How does a protein grip a surface where helices lie beside a strand? Such a site mixes greasy side chains, charged ones and bare backbone, and each polar group that a binder covers gives up water and needs a new partner. That is the problem posed by our target, the bacterial enzyme D,D-heptose 1,7-bisphosphate phosphatase.

Here is the target: MVIENNIKRPAVFLDRDGTIIEDRGHLSRPSQVIFFTETVSALRRLNELFDLFIVTNQSGVAKGLLTMDDVGCVNGHVVSYLAECGIRITDIYVCPHDSSDNCECIKPKPYFLKKAEKEHGIDLSRSFAIGDHPHDVAFAENAGAHGIYVLTGHGMKHRHELSKEALIAAGIEAAADIICRSAAAGR

And here is the starting binder, a nanobody: QVQLQESGGGLVQAGGSLRLSCTTSGRIPAGYALSWFRQAPGEEREFVGAIRTYNGKTDYADSVKGRFTISRDNAKNTFYLQMNSLKTEDTAVYYCAAQASSGYYKAEDAEYWGQGTQVTVSS

Modelled complex:
Amino acid sequence: MVIENNIKRPAVFLDRDGTIIEDRGHLSRPSQVIFFTETVSALRRLNELFDLFIVTNQSGVAKGLLTMDDVGCVNGHVVSYLAECGIRITDIYVCPHDSSDNCECIKPKPYFLKKAEKEHGIDLSRSFAIGDHPHDVAFAENAGAHGIYVLTGHGMKHRHELSKEALIAAGIEAAADIICRSAAAGR
Amino acid sequence: QVQLQESGGGLVQAGGSLRLSCTTSGRIPAGYALSWFRQAPGEEREFVGAIRTYNGKTDYADSVKGRFTISRDNAKNTFYLQMNSLKTEDTAVYYCAAQASSGYYKAEDAEYWGQGTQVTVSS
Repeated sequence: MVIENNIKRPAVFLDRDGTIIEDRGHLSRPSQVIFFTETVSALRRLNELFDLFIVTNQSGVAKGLLTMDDVGCVNGHVVSYLAECGIRITDIYVCPHDSSDNCECIKPKPYFLKKAEKEHGIDLSRSFAIGDHPHDVAFAENAGAHGIYVLTGHGMKHRHELSKEALIAAGIEAAADIICRSAAAGR
Repeated sequence: QVQLQESGGGLVQAGGSLRLSCTTSGRIPAGYALSWFRQAPGEEREFVGAIRTYNGKTDYADSVKGRFTISRDNAKNTFYLQMNSLKTEDTAVYYCAAQASSGYYKAEDAEYWGQGTQVTVSS
């Protein structure tokens, strides 16, 4: 039976590298993972009000620099660590393609947002995506969700590519402040 | 190193039920899904369903939704495919697999495979 209750839930869609963990290139081993100092406190606050998802473009797989096993091991470490800190990640979405592969899933294409809406009963109009690349903001906007750009990772480098209307936060804690205030004001 | 082994295949009449088991060994990272694929003669392996190891949520192919159920017994390191209301079109070799959770279950993305077990549904 596919009656996900009739009440849809808001969500936050998190980019991995440069947003919740340091961007160190094509991560292939758990030992390479370094969380930002504020990641746990930010995600705890968000998780009280939102379902949390990870959505990551991993073009290193298509380029032969990583295997999907490598991606799984790194993601497994991330979600296990967050779970030990009381943070539940609802699902993990990975696009393993290169931008030249004309795939359906690479951000800023909203494929995984629409998948979460269908499979997890997510209300995209009350949902956010957070990331350190302009495509993370466009990803949200392409499905009627709200994008928040962070200046961690590669965010300072690409800031000039954003539209004037973009919401910008210094990092994941500041992004959580924006999101939690928005939820309190009227959802 | 992950090792997977299926059991429970066999011959069953249309409308009947069968339960497949997949025993896992080694360490399954939390970022993985355990999945079932099937392959009919002359066809490519097709996704049947998956269960995510870190939260237990399941996905199913449209062709089996409502008839097949995946469950997991962590104490036995085993996950199951319960197949009900079987049709002759369900005849195939069934494979269990382990792959990174991606929201996108393609056979070419599975890193670890079982040997396969035959399911034959007679009319």

Nothing here has been tested at the bench; every structure and every change in binding is a model's prediction. Residues are numbered sequentially along each chain, without an antibody numbering scheme.

At the start, the binder's CDR1 loop lies along a target helix, CDR2 meets the target strand around D91 and I92, and CDR3 reaches from target M68 and D69 across to V94 and K115. Each trial makes one swap in the best design so far, which we call the baseline.

## Trial 1: E111S

We begin in CDR3 with E111S. The binder's glutamate rests against target D69 and hydrogen-bonds to its backbone. The variant is predicted to be a better binder than the starting design, and it becomes the baseline.

The serine hydrogen-bonds to D69, while binder Y112 loses its own bond to that residue. Elsewhere, binder D62 gains a salt bridge with target K118, and binder Y104 meets target H97. The likely benefit is that two acids are no longer pressed together.

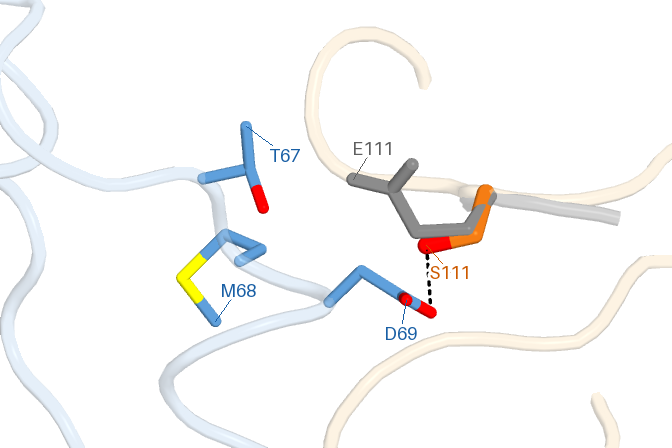
E111S beside target T67, M68 and D69, with the old side chain in gray, the new one in orange and target residues in blue. Throughout, dashed lines are the polar contacts of just the one model drawn; some don't hold up in repeat predictions, and the text doesn't count them.

## Trial 2: A100L

A100L enlarges a CDR3 alanine that sits against target M68. The predicted verdict on binding: much worse, so alanine stays. The model cannot place this variant reliably, leaving no new contacts to read. Perhaps the space beside M68 fits a methyl group and little more.

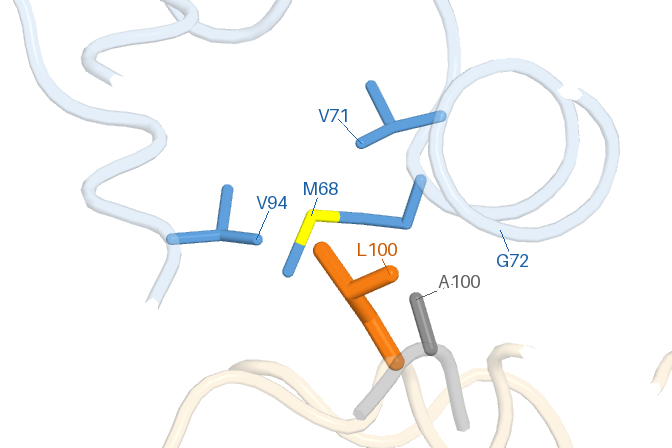
A100L with target M68, V71, G72 and V94.

## Trial 3: S111T

S111T adds a methyl group to the binder serine that hydrogen-bonds to target D69. In the model, this makes the binder no more or less sticky, and serine is kept. Threonine leans against D69 without the hydrogen bond. That suggests the earlier gain owes more to removing glutamate than to any particular bond.

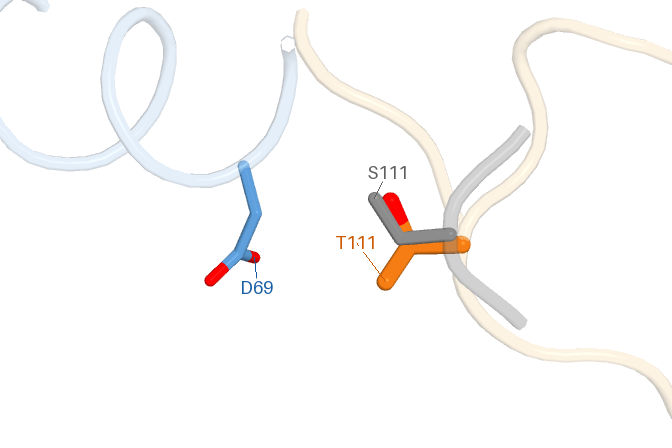
S111T next to target D69.

## Trial 4: D59Y

Over in CDR2, D59Y replaces an aspartate that forms a salt bridge with target K115 but also lies near the negative charge of target E119. The variant is predicted to bind as well as the baseline, which keeps its aspartate.

The tyrosine lies against E119, binder Y54 picks up target I89, and binder Y112 regains its bond to target D69. However, the bridge to K115 goes, as does the one from binder D62 to target K118. Gains and losses plausibly cancel.

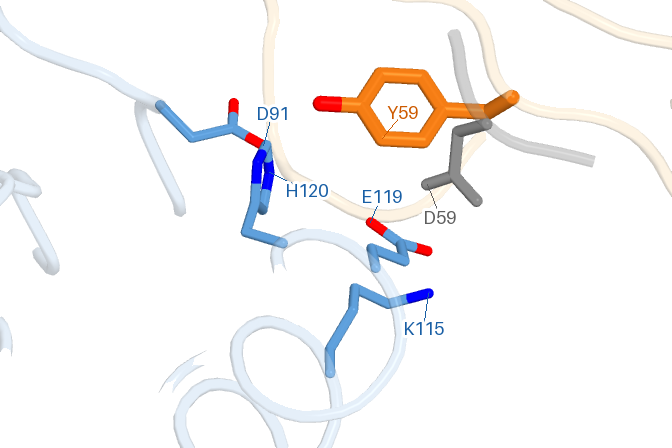
D59Y among target D91, K115, E119 and H120.

## Trial 5: A30T

In CDR1, A30T changes an alanine that rests on target G76, in the helix. The computed verdict: binding holds steady, and the baseline stands. Threonine only grazes target G76 and S80, so its extra atoms seem to find little to do.

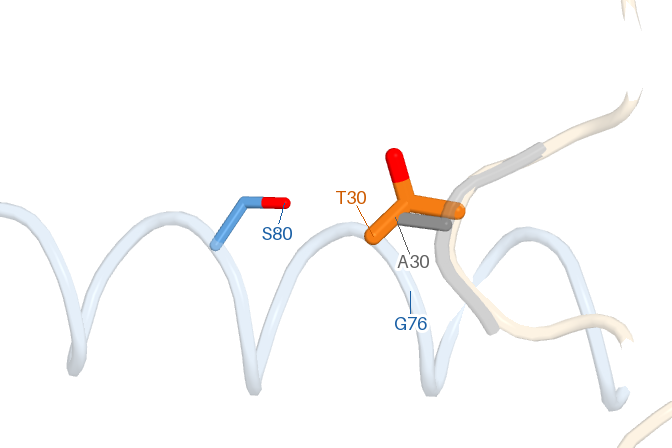
A30T beside target G76 and S80.

## Trial 6: G103S

G103S gives a side chain to a CDR3 glycine that lightly brushes target I92, Y93, Y111, F112 and K115. The swap is predicted to make the binder far less sticky, and we keep glycine.

No dependable bound structure emerges. With so many neighbors there may be no room for a side chain, or the loop may need a backbone shape that only glycine adopts easily.

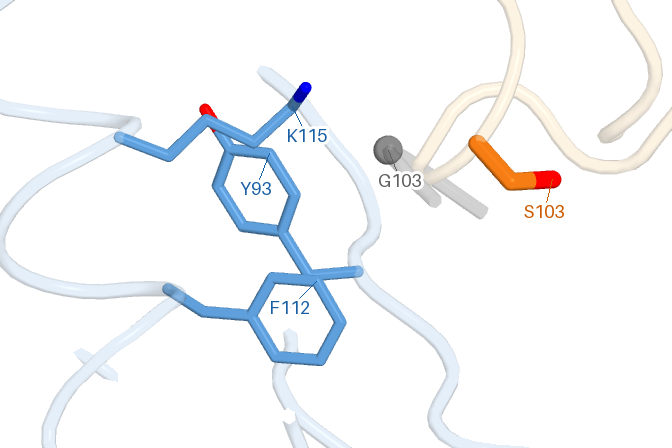
G103S with target Y93, F112 and K115.

## Trial 7: Y112K

Y112K sits at the end of CDR3, where the binder's tyrosine now makes only glancing contact with target D69. This variant is predicted to bind better than the baseline, and we carry it forward.

The lysine has no lasting contact with the target. Binder Y54 gains packing against target I89, while binder R52 loses its packing against target D91. A positive charge in the neighborhood of D69 might help, but the contacts do not clearly explain the gain.

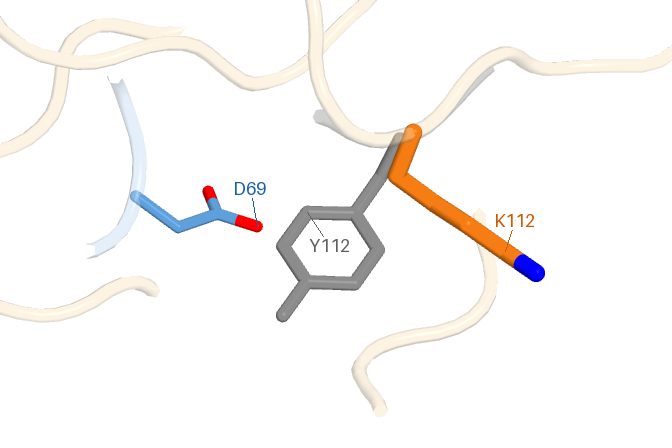
Y112K and target D69.

## Trial 8: K57R

K57R keeps the positive charge of a CDR2 lysine that lies against target H120. The predicted verdict: no real change in binding, so lysine remains. Arginine settles on target T90 instead. Binder R52 recovers its packing on target D91, and binder Y104 trades target Y111 for P96. It looks like an exchange of contacts of similar worth.

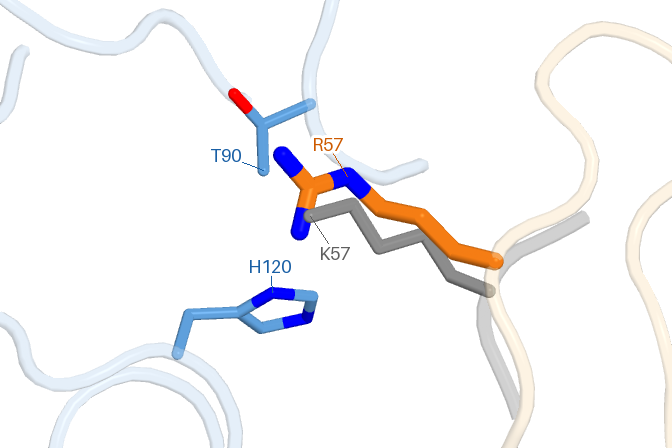
K57R with target T90 and H120.

## Trial 9: G31I

G31I puts a branched, greasy side chain on a CDR1 glycine that skims target G72 and G76. In the model, the binder becomes far less sticky, and the swap is dropped.

There is no trustworthy pose to inspect. Still, notice that a binder glycine faces target glycines here. That arrangement lets backbones come close, and isoleucine probably holds them apart.

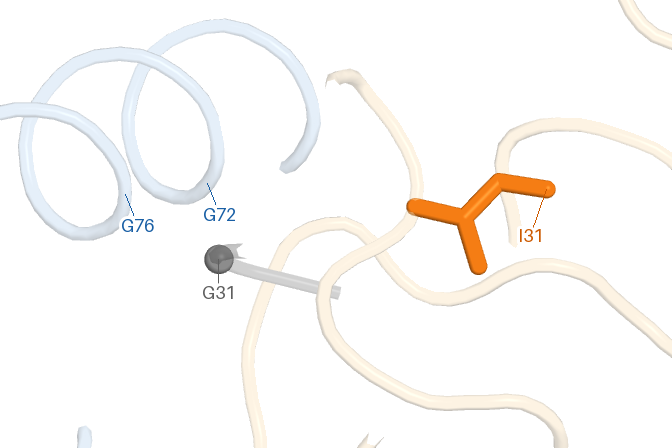
G31I laid onto the earlier design's pose, beside target G72 and G76.

## Trial 10: G103L

G103L returns to the CDR3 glycine that brushes the target strand at I92 and Y93 and the helix at Y111, F112 and K115. The variant is predicted to be a far worse binder than the baseline, so glycine stays.

Again the model finds no convincing placement. A small polar side chain and a larger greasy one both do badly, which points to space or backbone shape more than polarity.

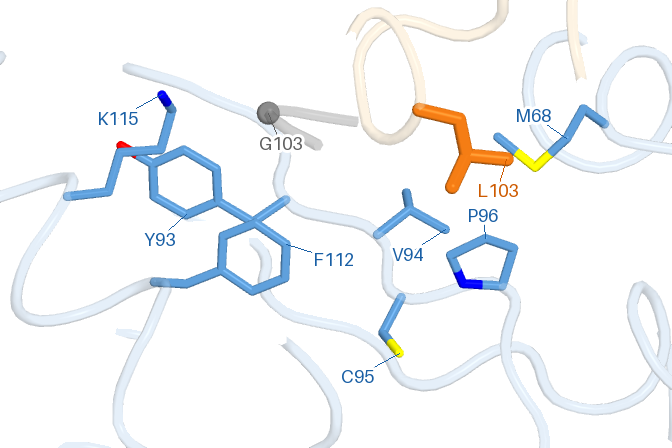
G103L laid onto the earlier design's pose, among target residues including Y93, V94, F112 and K115.

## Trial 11: S101I

Nearby in CDR3, S101I replaces a serine that just reaches target I92 and V94. The computed verdict: binding improves, and this is our new baseline.

Isoleucine packs against I92, and covering that nonpolar side chain is the likely benefit. The surroundings adjust too. Binder A30 and R52 gain packing on target G76 and D91 respectively, and binder Y54 adds a hydrogen bond to the backbone of target T90. In exchange, binder Y32 and Y54 lose their packing on target G72 and A83 respectively, and binder D59 loses its salt bridge with target K115.

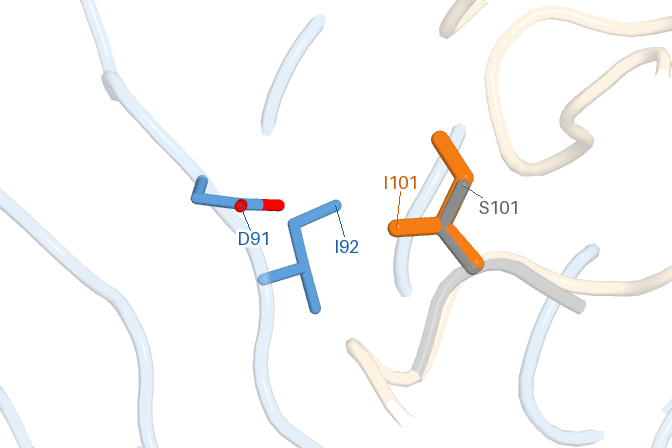
S101I beside target D91 and I92.

## Trial 12: Y32H

Y32H changes a CDR1 tyrosine that lies on target D69 and hydrogen-bonds to both its side chain and its backbone. The swap is predicted to make the binder stickier, and it joins the baseline.

Histidine still packs on D69 and hydrogen-bonds to it, and although the backbone bond goes, it now sits against target G72 as well. The smaller ring may fit the helix more closely. Farther away, binder D59 is no longer near the like charge of target D91, which could also help, while binder D62 loses its bridge to target K118.

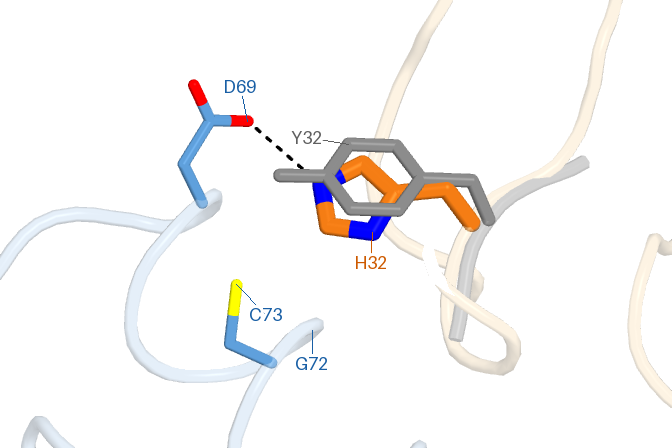
Y32H with target D69, G72 and C73.

## Trial 13: G31Y

Next door, G31Y puts an aromatic ring on the binder glycine that skims target G72 and G76. The variant is predicted to bind far worse than the baseline and is set aside.

Tyrosine does find packing, on target G76 and V79. But binder A30 comes off G76, and binder Y54 loses both target I89 and its bond to the T90 backbone. As with isoleucine, bulk here seems to spoil a close approach, at the expense of neighboring contacts.

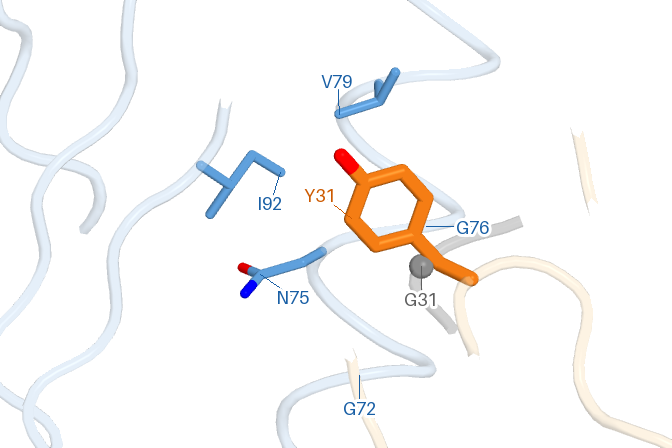
G31Y among target G72, N75, G76, V79 and I92.

## Trial 14: A100R

A100R puts a long, positive side chain in place of the CDR3 alanine on target M68, next to the acidic D69. The modelled verdict: binding worsens sharply, and alanine is retained. No reliable complex is predicted. Since leucine and arginine share this fate despite their different chemistry, size is the likeliest problem.

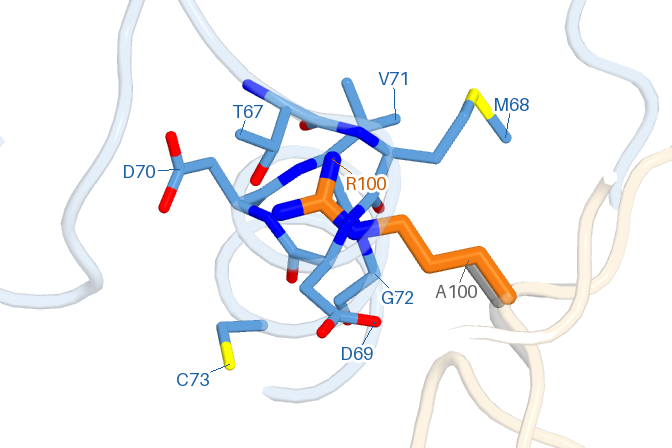
A100R laid onto the earlier design's pose, along target residues T67 to C73.

## Trial 15: K106R

K106R alters a CDR3 lysine with no consistent partner on the target. The binder is predicted to be just as sticky as before, so the baseline is unchanged. Arginine makes only a faint contact with target H97, presumably too little to matter.

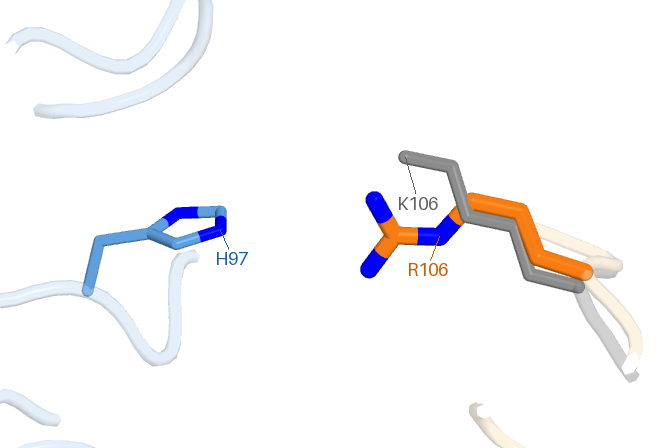
K106R near target H97.

## Trial 16: A30S

A30S adds a hydroxyl to the CDR1 alanine resting on target G76. The variant is predicted to be as good a binder as the baseline, and alanine stays.

Serine hydrogen-bonds to the G76 backbone and to target S80. Why is there no gain? These groups can already bond to water, so pairing them with each other may only repay the cost of removing it.

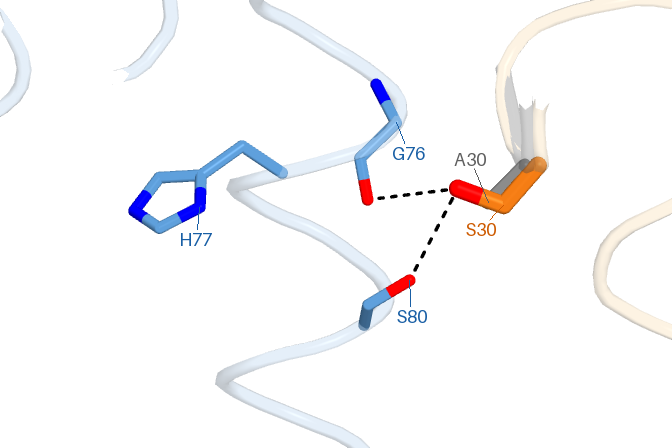
A30S with target G76, H77 and S80.

## Trial 17: Y54R

In CDR2, Y54R replaces a tyrosine that nestles against target V79, I89 and I92 and hydrogen-bonds to the backbone of I89, T90 and D91. The predicted verdict: much weaker binding, so we keep tyrosine.

Arginine holds on to V79 alone. Binder N55 loses its bond to the T90 backbone, and binder A30 leaves target G76. New contacts from binder H32, K57 and Y104, to target C73, D91 and H97 respectively, do not compensate. A greasy patch edged with backbone probably suits a ring with a hydroxyl much better than a flexible, charged chain.

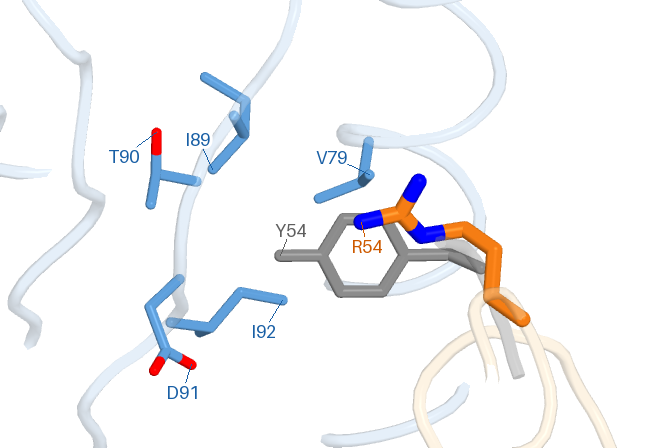
Y54R among target V79, I89, T90, D91 and I92.

## Trial 18: Y104S

Y104S removes the ring from a CDR3 tyrosine that lies against target C105, Y111 and F112. In the model, the binder is neither more nor less sticky, and the baseline keeps tyrosine. Serine makes no sustained contact with the target. The contacts do not explain why losing that packing costs so little.

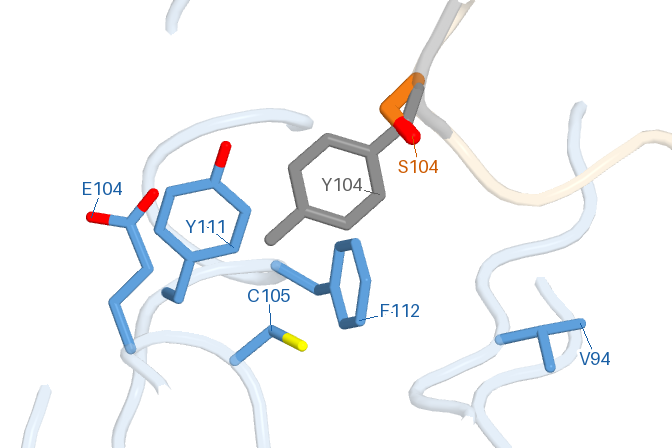
Y104S with target V94, E104, C105, Y111 and F112.

## The resulting design

The best design of the series is Y32H/S101I/E111S/Y112K, and it is predicted to bind far better than the start.

Here is its sequence: QVQLQESGGGLVQAGGSLRLSCTTSGRIPAGHALSWFRQAPGEEREFVGAIRTYNGKTDYADSVKGRFTISRDNAKNTFYLQMNSLKTEDTAVYYCAAQAISGYYKAEDASKWGQGTQVTVSS

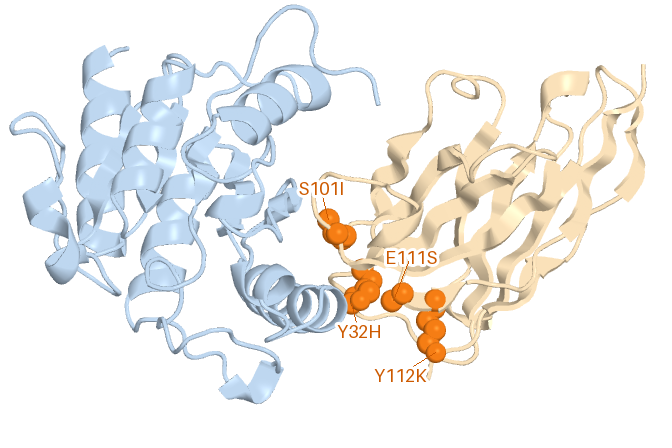
The whole final complex, with the target in pale blue, the binder in pale orange and the side chains that differ from the start as orange spheres.

So what does this target want from a binder? Around target I92, the predictions favor nonpolar packing combined with hydrogen bonds to backbone. Binder Y54 supplies both, and binder I101 adds a branched, greasy side chain. In the final model, binder S102 also pairs backbone to backbone with target V94, binder N55 bonds to the backbone of target T90, and binder R52 forms a salt bridge with target D91, though no swap tests these positions.

Around target D69, the predictions favor histidine over tyrosine at binder position 32, a small neutral serine or threonine over glutamate at 111, and lysine over tyrosine at 112. They are indifferent to the swaps tried at binder positions 30, 57, 59, 104 and 106, even where contacts come or go.

Finally, the predictions favor keeping the binder small where it seems to approach most closely: glycine at 31 against the helix, alanine at 100 against target M68, and glycine at 103, whose backbone bonds to target K115. What they argue against is added bulk at those positions, an acid pressed against target D69, and a charged chain in place of the ring of binder Y54.